# Substitutions in a nanobody against a PIN domain-containing protein

The target is a PIN domain-containing protein from Burkholderiaceae.

Target sequence: MVVFDAGVLISLLTPRKTELHKRERLDFLVRTLRQARTKILIPTPALSELLVHAPDLADEFSRSSGFEVVPFDQRAAIECSLSIRTALSTGNKKGKQNAAWSKVKFDHQIVAIARSRLATCIYSDDTGLRNFARSIGLHAISTDELPEDPSRAQGQLDLDEQRS

Starting nanobody, numbered sequentially along the chain: ELQLVESGGGLVQAGGSLTVSCAASGDISRYNRLGWSRQAPGKERELVAEITNNGVINYADTVKGRFTISRDNAKNTLYLQMNSLKPEDTAMYYCAAANIFYIDDRGLHWGQGTQVTVSG

Structure prediction before any mutation:
């Protein structure tokens, strides 16, 4: 199981023109994960942010077999509380003091959901989120670290989908 | 479920213009990959143009400045306006719609294609 954050979901599903190169790498990633039968987890905090940009997608996640919506439940809340207490006790509640406290809490919620579901990796273009995930031994990968699709064409995507 | 029907292909002289249309049987606003591809005899299918739900457009370098993609969500129709046509543009033109939420054959839909032939 892997986790996509809101920024990655937006780049994948409703990209801006400047994000088309990210979208292409993410398309290849999703195809690879599908072939490996790896579920893509969508934390409910990330879902709410995505639906601000693309409200019409709300029904699509319930009918998907490759994407799974994961709530911030009691188990995740307990995990999140422990990581926040550690940050407070070390004076690092804002992560090097460059981020708003609300942003730090949001990052801790995403990572706590990922841990509670035993996700192997988080995909995120947010440096603060990746740094936090890595600090607790969770793999975190940006879109810039993803391989390019060797075909660089919609035709390659079409062939893989039709075979499935 | 989604059916795509292309129309408007035909024979045109080099330097001419042509518009092809793609009528969809359903709501195209639900697809996050929507566009035109073409295949000339003996060549691989290549992307020509795509448009996202939020109106971001990508063109192949070979058609940029000559072709224009547009959509009308109310009519569930996708358009490709082709100007300054060249013999190298001769191909079967396919409308495509994809949604990565669907794993099976619902993840990608193709039309049957419309032939565009540029003479001269």
């Amino acid at each position: 199981m892997v986790v996509f954050d809101a920024g990655v979901l937006i780049s994948l599903l409703t990209p801006r023109k400047t994000e088309l190169h990210k979208r292409e790498r993410l398309d290849f990633l999703v195809r690879t994960l599908r072939q490996a039968r790896t579920k893509i987890l969508i934390p409910t905090p990330a879902l709410s942010e995505l639906l601000v940009h693309a409200p019409d997608l709300a029904d699509e996640f319930s009918r998907s077999s490759g994407f799974e919506v994961v709530p911030f439940d009691q188990r995740a809340a307990i995990e999140c509380s422990l990581s926040i207490r550690t940050a407070l006790s070390t004076g690092n509640k804002k992560g090097k003091q460059n981020a708003a406290w609300s942003k730090v809490k949001f990052d801790h919620q995403i990572v706590a959901i990922a841990r509670s579901r035993l996700a192997t990796c988080i995909y995120s273009d947010d440096t603060g989120l990746r740094n936090f995930a890595r600090s607790i031994g969770l793999h975190a990968i940006s879109t810039d670290e993803l391989p390019e699709d060797p075909s660089r064409a919609q035709g390659q995507l079409d062939l893989d989908e039709q075979r499935s | 479920e989604l059916q795509l029907v292309e129309s408007g292909g035909g024979l045109v002289q080099a330097g001419g213009s042509l518009t092809v249309s793609c009528a969809a049987s359903g709501d195209i606003s639900r697809y996050n990959r929507l566009g035109w591809s073409r295949q000339a005899p003996g060549k691989e299918r290549e992307l020509v143009a795509e448009i996202t739900n939020n109106g971001v457009i990508n063109y192949a370098d070979t058609v940029k400045g000559r072709f224009t993609i547009s959509r009308d969500n109310a009519k569930n129709t996708l358009y490709l306006q082709m100007n300054s046509l060249k013999p190298e543009d001769t191909a079967m033109y396919y409308c495509a719609a994809a949604n990565i939420f669907y794993i099976d054959d619902r993840g990608l839909h193709w039309g049957q294609g419309t032939q565009v032939t540029v003479s001269g």

All structures are computed models, and all binding outcomes are predictions drawn from them rather than measurements.

## Round 1

If the binder takes glutamine in place of Asn54, the complex is predicted to form less readily. Asn54, in CDR2, hydrogen-bonds to the backbone of target Thr14 and Pro15, and a longer amide may overshoot these partners, although the variant cannot be placed reliably. The starting design remains the current lead.

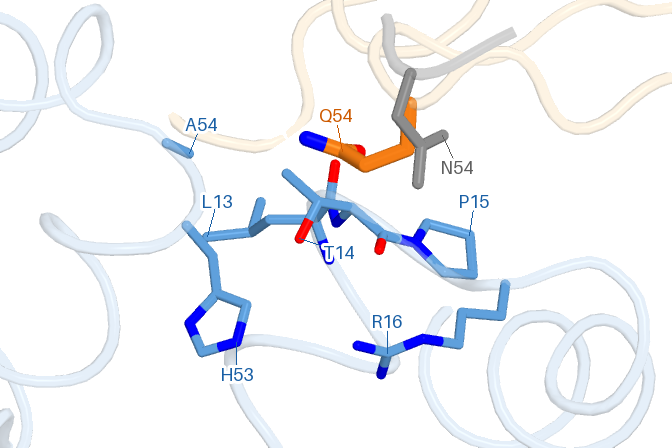
Gln54 (orange) in place of Asn54 (gray), overlaid on the earlier pose near target Thr14 and Pro15 (blue). Here and below, any dashes link polar atoms that lie close in one sampled model; only those that persist from model to model count as bonds in the text.

## Round 2

With threonine in place of Ile57 in CDR2, predicted affinity rises. Both residues only graze target Lys17, so local contacts do not explain the gain. The binder shifts, its Asn99 gaining a hydrogen bond to target Glu60 while its Asn54 loses one to target Thr14. Thr57 is carried forward.

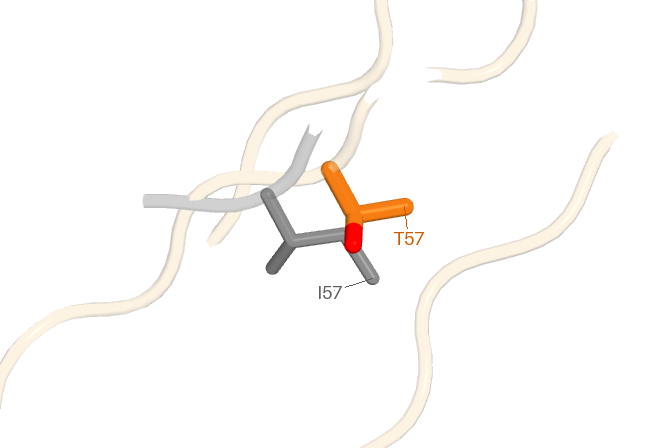
Threonine in place of binder Ile57, with no target residue close enough to show.

## Round 3

The binder receives methionine in place of Arg33 and glutamate in place of Tyr102. Its modeled grip loosens greatly, and both are dropped. Arg33, in CDR1, forms a salt bridge with target Asp27 and a hydrogen bond to the backbone of target Leu12, neither of which methionine can reproduce. Tyr102, in CDR3, rests against target Arg63 and Ser64. The variant has no dependable pose, and either substitution could be responsible.

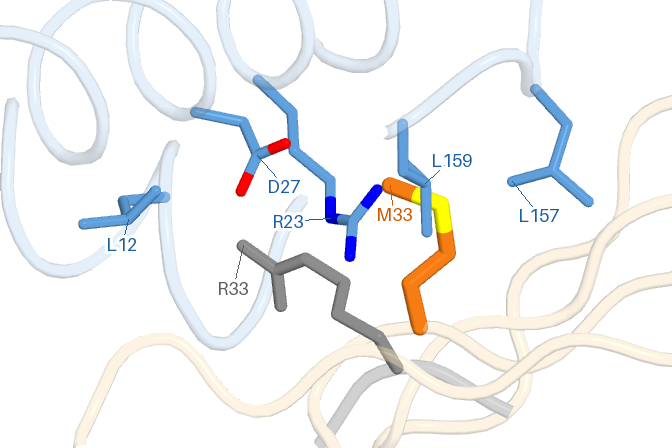
Methionine in place of binder Arg33, with target Leu12, Arg23 and Asp27.

## Round 4

If the binder carries valine in place of Arg33 and leucine in place of Ala96, the complex is expected to form far less readily. Valine cannot supply arginine's polar contacts, and leucine adds bulk where Ala96, in CDR3, brushes target Leu159. The new contacts are uncertain and the two effects inseparable. Neither substitution is kept.

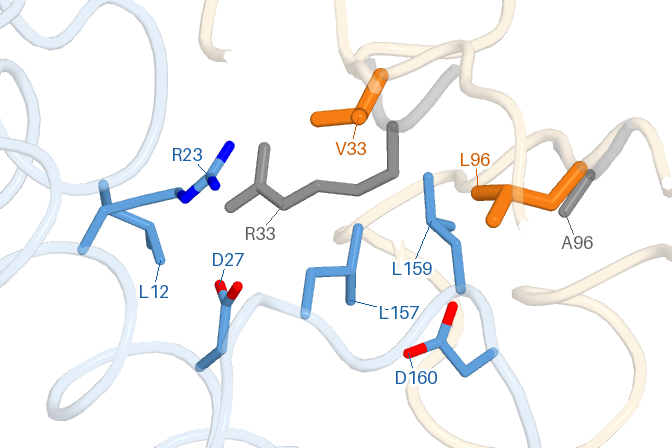
Valine and leucine in place of binder Arg33 and Ala96, overlaid on the earlier pose near target Asp27 and Leu159.

## Round 5

With tryptophan in place of Arg33, predicted affinity falls sharply, and the current lead stands. No reliable pose emerges, but this single change suggests that, in the present background, a large ring cannot make up for arginine's bonds to target Leu12 and Asp27.

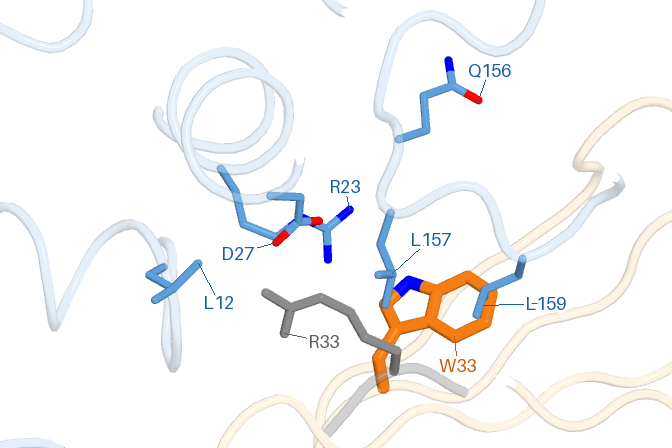
Tryptophan in place of binder Arg33, overlaid on the earlier pose near target Leu12, Arg23 and Asp27.

## Round 6

The binder receives tyrosine in place of Asn53 and arginine in place of Ala98. Its modeled grip tightens. In CDR2, Asn53 has no steady partner, whereas Tyr53 lies against target Thr14, Ala54 and Leu57. In CDR3, Ala98 scarcely reaches target Leu159, whereas Arg98 forms salt bridges with target Asp158 and Glu161, despite approaching target Arg34. Added packing, charge pairing or both may contribute, and both substitutions enter the current lead.

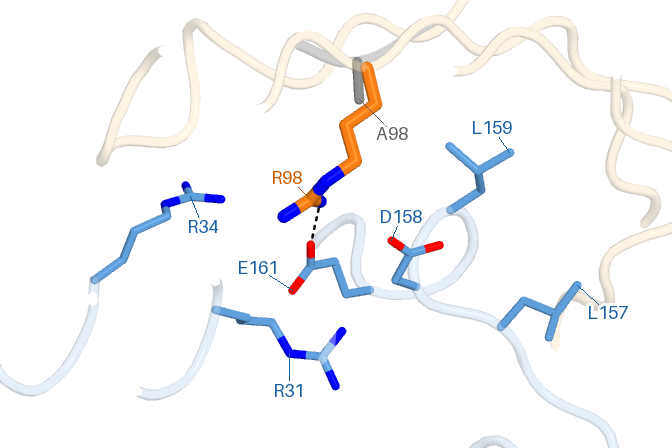
Arginine in place of binder Ala98, with target Arg34, Asp158 and Glu161.

## Round 7

If CDR3 takes valine in place of both Asn99 and Phe101, and isoleucine in place of Asp105, the complex is predicted to form far less readily. Asn99 and Asp105 make little contact, but Phe101 nestles among target Leu13, Leu57, Phe61 and Phe67. Valine plausibly underfills this hydrophobic patch, though the change is not isolated and the pose is uncertain. All three are discarded.

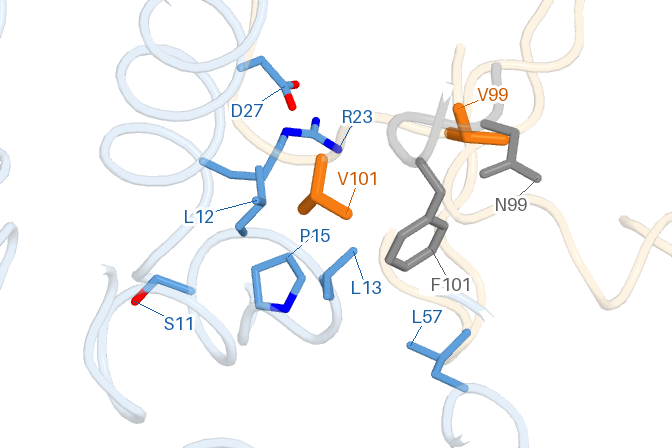
Valines in place of binder Asn99 and Phe101, overlaid on the earlier pose near target Leu12, Leu13 and Leu57.

## Round 8

With tyrosine in place of Asn54, computed affinity falls steeply. The variant cannot be positioned with confidence, but the ring probably cannot reproduce the small amide's hydrogen bonds to the target backbone. Asn54 stays.

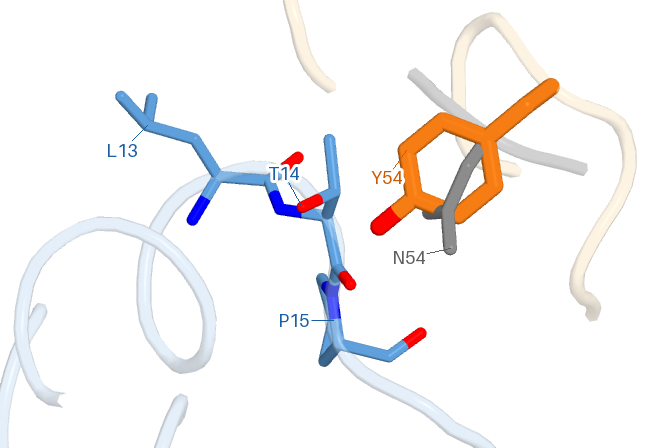
Tyrosine in place of binder Asn54, overlaid on the earlier pose near target Leu13, Thr14 and Pro15.

## Round 9

The binder receives threonine in place of Asn32, tyrosine in place of Arg33 and aspartate in place of Ile103. Its predicted grip tightens, and all three are retained. In CDR1, Thr32 touches target Leu13 more lightly than asparagine does. Tyr33 gives up salt bridges to target Glu24 and Asp27, but removes a positive charge beside target Arg23. In CDR3, Asp103 stays against target Arg34 and adds hydrogen bonds to target Ser65. No single substitution can be credited.

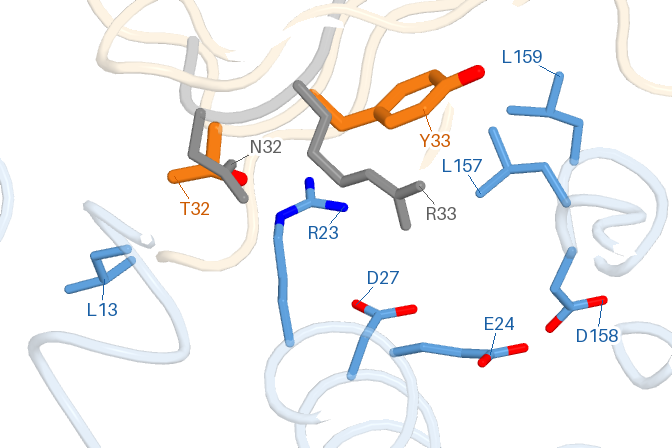
Threonine and tyrosine in place of binder Asn32 and Arg33, with target Leu13, Arg23, Glu24 and Asp27.

## Round 10

If the binder takes tyrosine in place of Asp103, the complex is expected to form about as readily. Tyrosine loses the side-chain hydrogen bond to target Ser65 but keeps the backbone one and still rests on target Arg34. The pose shifts, bringing binder Ile100 against target Leu13, which may compensate. Asp103 is kept.

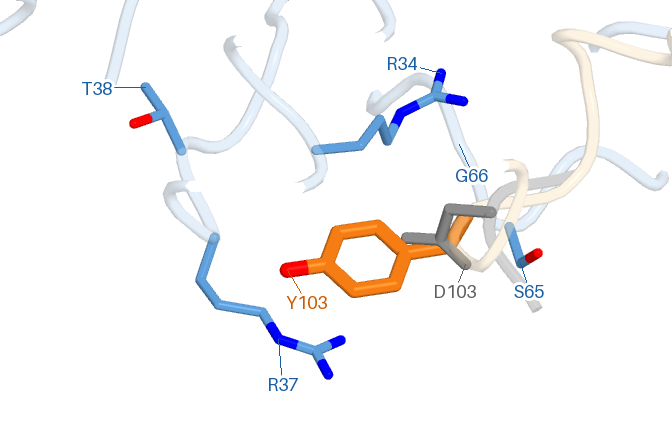
Tyrosine in place of binder Asp103, with target Arg34, Ser65 and Gly66.

## Round 11

With tyrosine in place of Phe101, predicted affinity falls. The ring still meets target Leu57, Glu60 and Phe61, but loses target Leu13 and Phe67, along with backbone hydrogen bonds to target Ser65 and Gly66. The added hydroxyl probably suits this largely nonpolar site poorly. Phe101 remains.

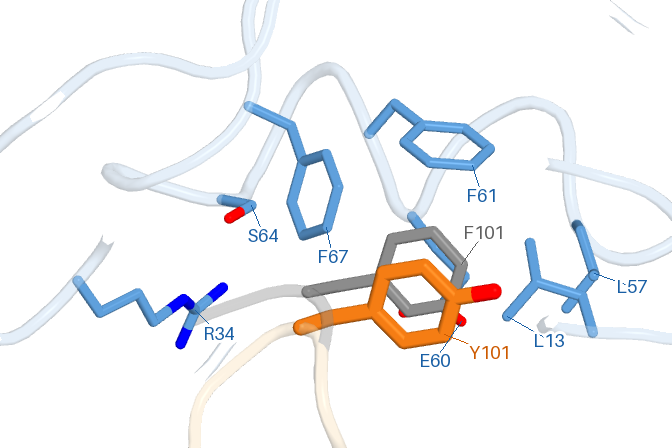
Tyrosine in place of binder Phe101, with target Leu13, Leu57, Phe61 and Phe67.

## Round 12

The binder receives arginine in place of Tyr33. Its modeled grip is essentially unchanged, so Tyr33 stays. Tyrosine only skims target Arg23, while arginine restores salt bridges to target Glu24 and Asp27, perhaps offset by repulsion from that same Arg23. The tie suggests that the gain in round 9 owes more to the other two substitutions.

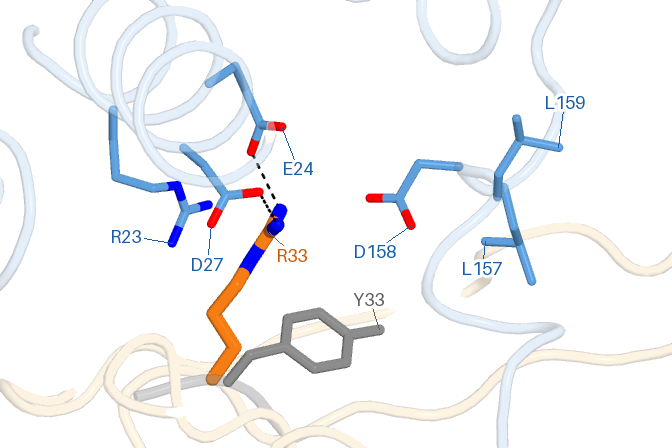
Arginine in place of binder Tyr33, with target Arg23, Glu24 and Asp27.

## Round 13

If the current lead takes tyrosine in place of Asn54, the complex is predicted to form less readily. Tyr54 contacts target Thr14 and Ala54 and hydrogen-bonds to target Asp56, but this apparently does not repay the lost bonds to the backbone of target Thr14 and Pro15. Asn54 is retained.

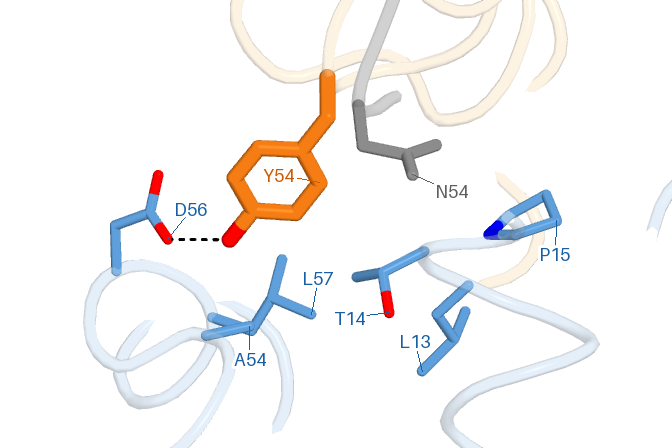
Tyrosine in place of binder Asn54, with target Thr14, Pro15, Ala54 and Asp56.

## Round 14

With tryptophan in place of Tyr33, computed affinity rises, and Trp33 joins the current lead. The larger ring lies against target Arg23, which tyrosine hardly reaches. As the pose shifts, binder Ile100 gains target Leu13 and binder Glu50 loses its salt bridge to target Arg23. The contrast with round 5 suggests that tryptophan's value depends on the substitutions adopted in between.

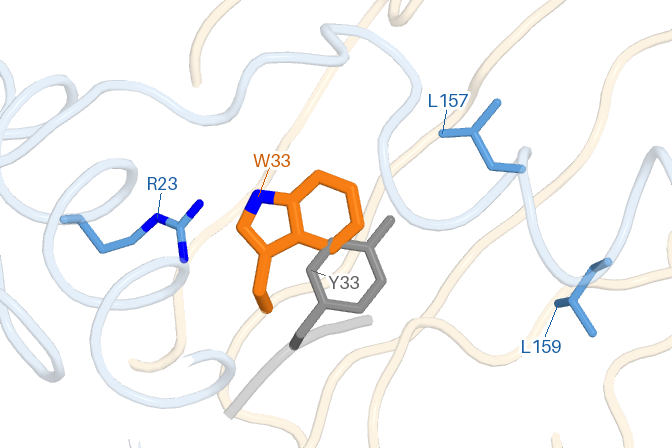
Tryptophan in place of binder Tyr33, with target Arg23, Leu157 and Leu159.

## Round 15

The binder receives phenylalanine in place of Ile100 and leucine in place of Phe101. Its predicted grip loosens greatly, and neither is kept. In a shifted pose, Phe100 leaves target Leu13 and Phe67 for the charged target residues Arg23 and Asp27, while Leu101 no longer reaches target Leu57. Poorer hydrophobic packing is a likely cause, though each substitution's share is unknown.

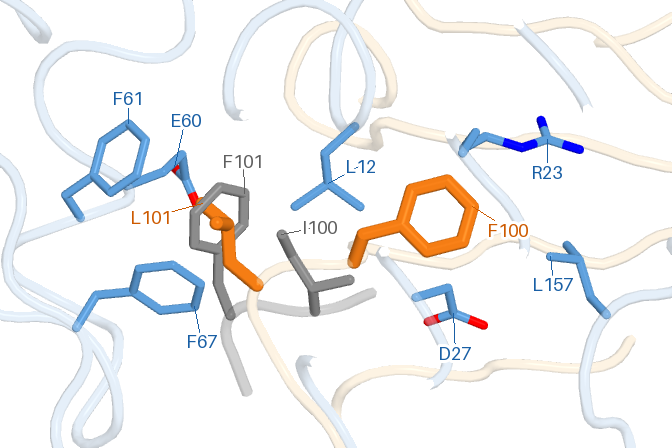
Phenylalanine and leucine in place of binder Ile100 and Phe101, with target Leu12, Arg23, Phe61 and Phe67.

## Round 16

If the binder takes arginine in place of Tyr102, the complex is expected to form about as readily. Tyr102 hydrogen-bonds to target Arg34 through its backbone, whereas Arg102 makes only glancing contact there. The side chain seems to matter little in this pose, and Tyr102 stays.

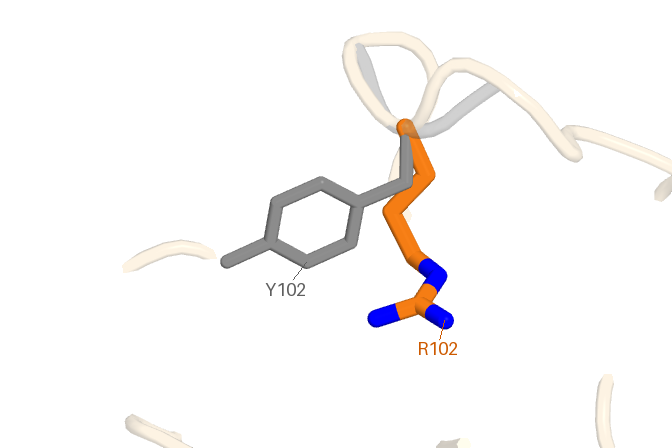
Arginine in place of binder Tyr102, with no target residue close enough to show.

## Final design and target preferences

The best design comes from round 14 and differs from the start by Thr32, Trp33, Tyr53, Thr57, Arg98 and Asp103. It is predicted to bind far better than the start, through a confidently modeled interface.

Final sequence: ELQLVESGGGLVQAGGSLTVSCAASGDISRYTWLGWSRQAPGKERELVAEITYNGVTNYADTVKGRFTISRDNAKNTLYLQMNSLKPEDTAMYYCAARNIFYDDDRGLHWGQGTQVTVSG

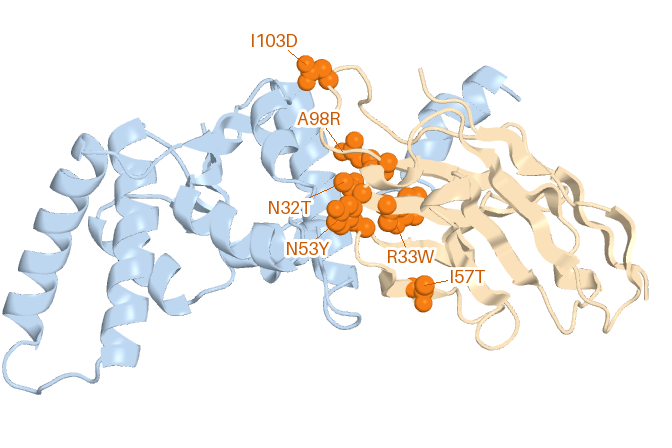
The final complex, with the target pale blue, the binder pale orange and side chains that differ from the start as orange spheres.

The predictions favor a hydrophobic CDR3 center, with binder Ile100 and Phe101 covering target Leu12, Leu13, Leu57, Phe61 and Phe67. In CDR2 they favor the short amide of Asn54 against the target backbone, Thr57 over isoleucine, and packing from Tyr53, although that ring is never tested alone.

Charged binder residues flank the center: in the final model, Arg98 pairs with target Asp27 and Asp103 with target Arg34, though tyrosine serves about equally at 103. Binder position 33 depends on context, favoring arginine in the early background and tryptophan against target Arg23 in the later one.

The predictions disfavor larger side chains at binder position 54, a hydroxyl on the Phe101 ring, and combinations that replace that ring with a smaller aliphatic group.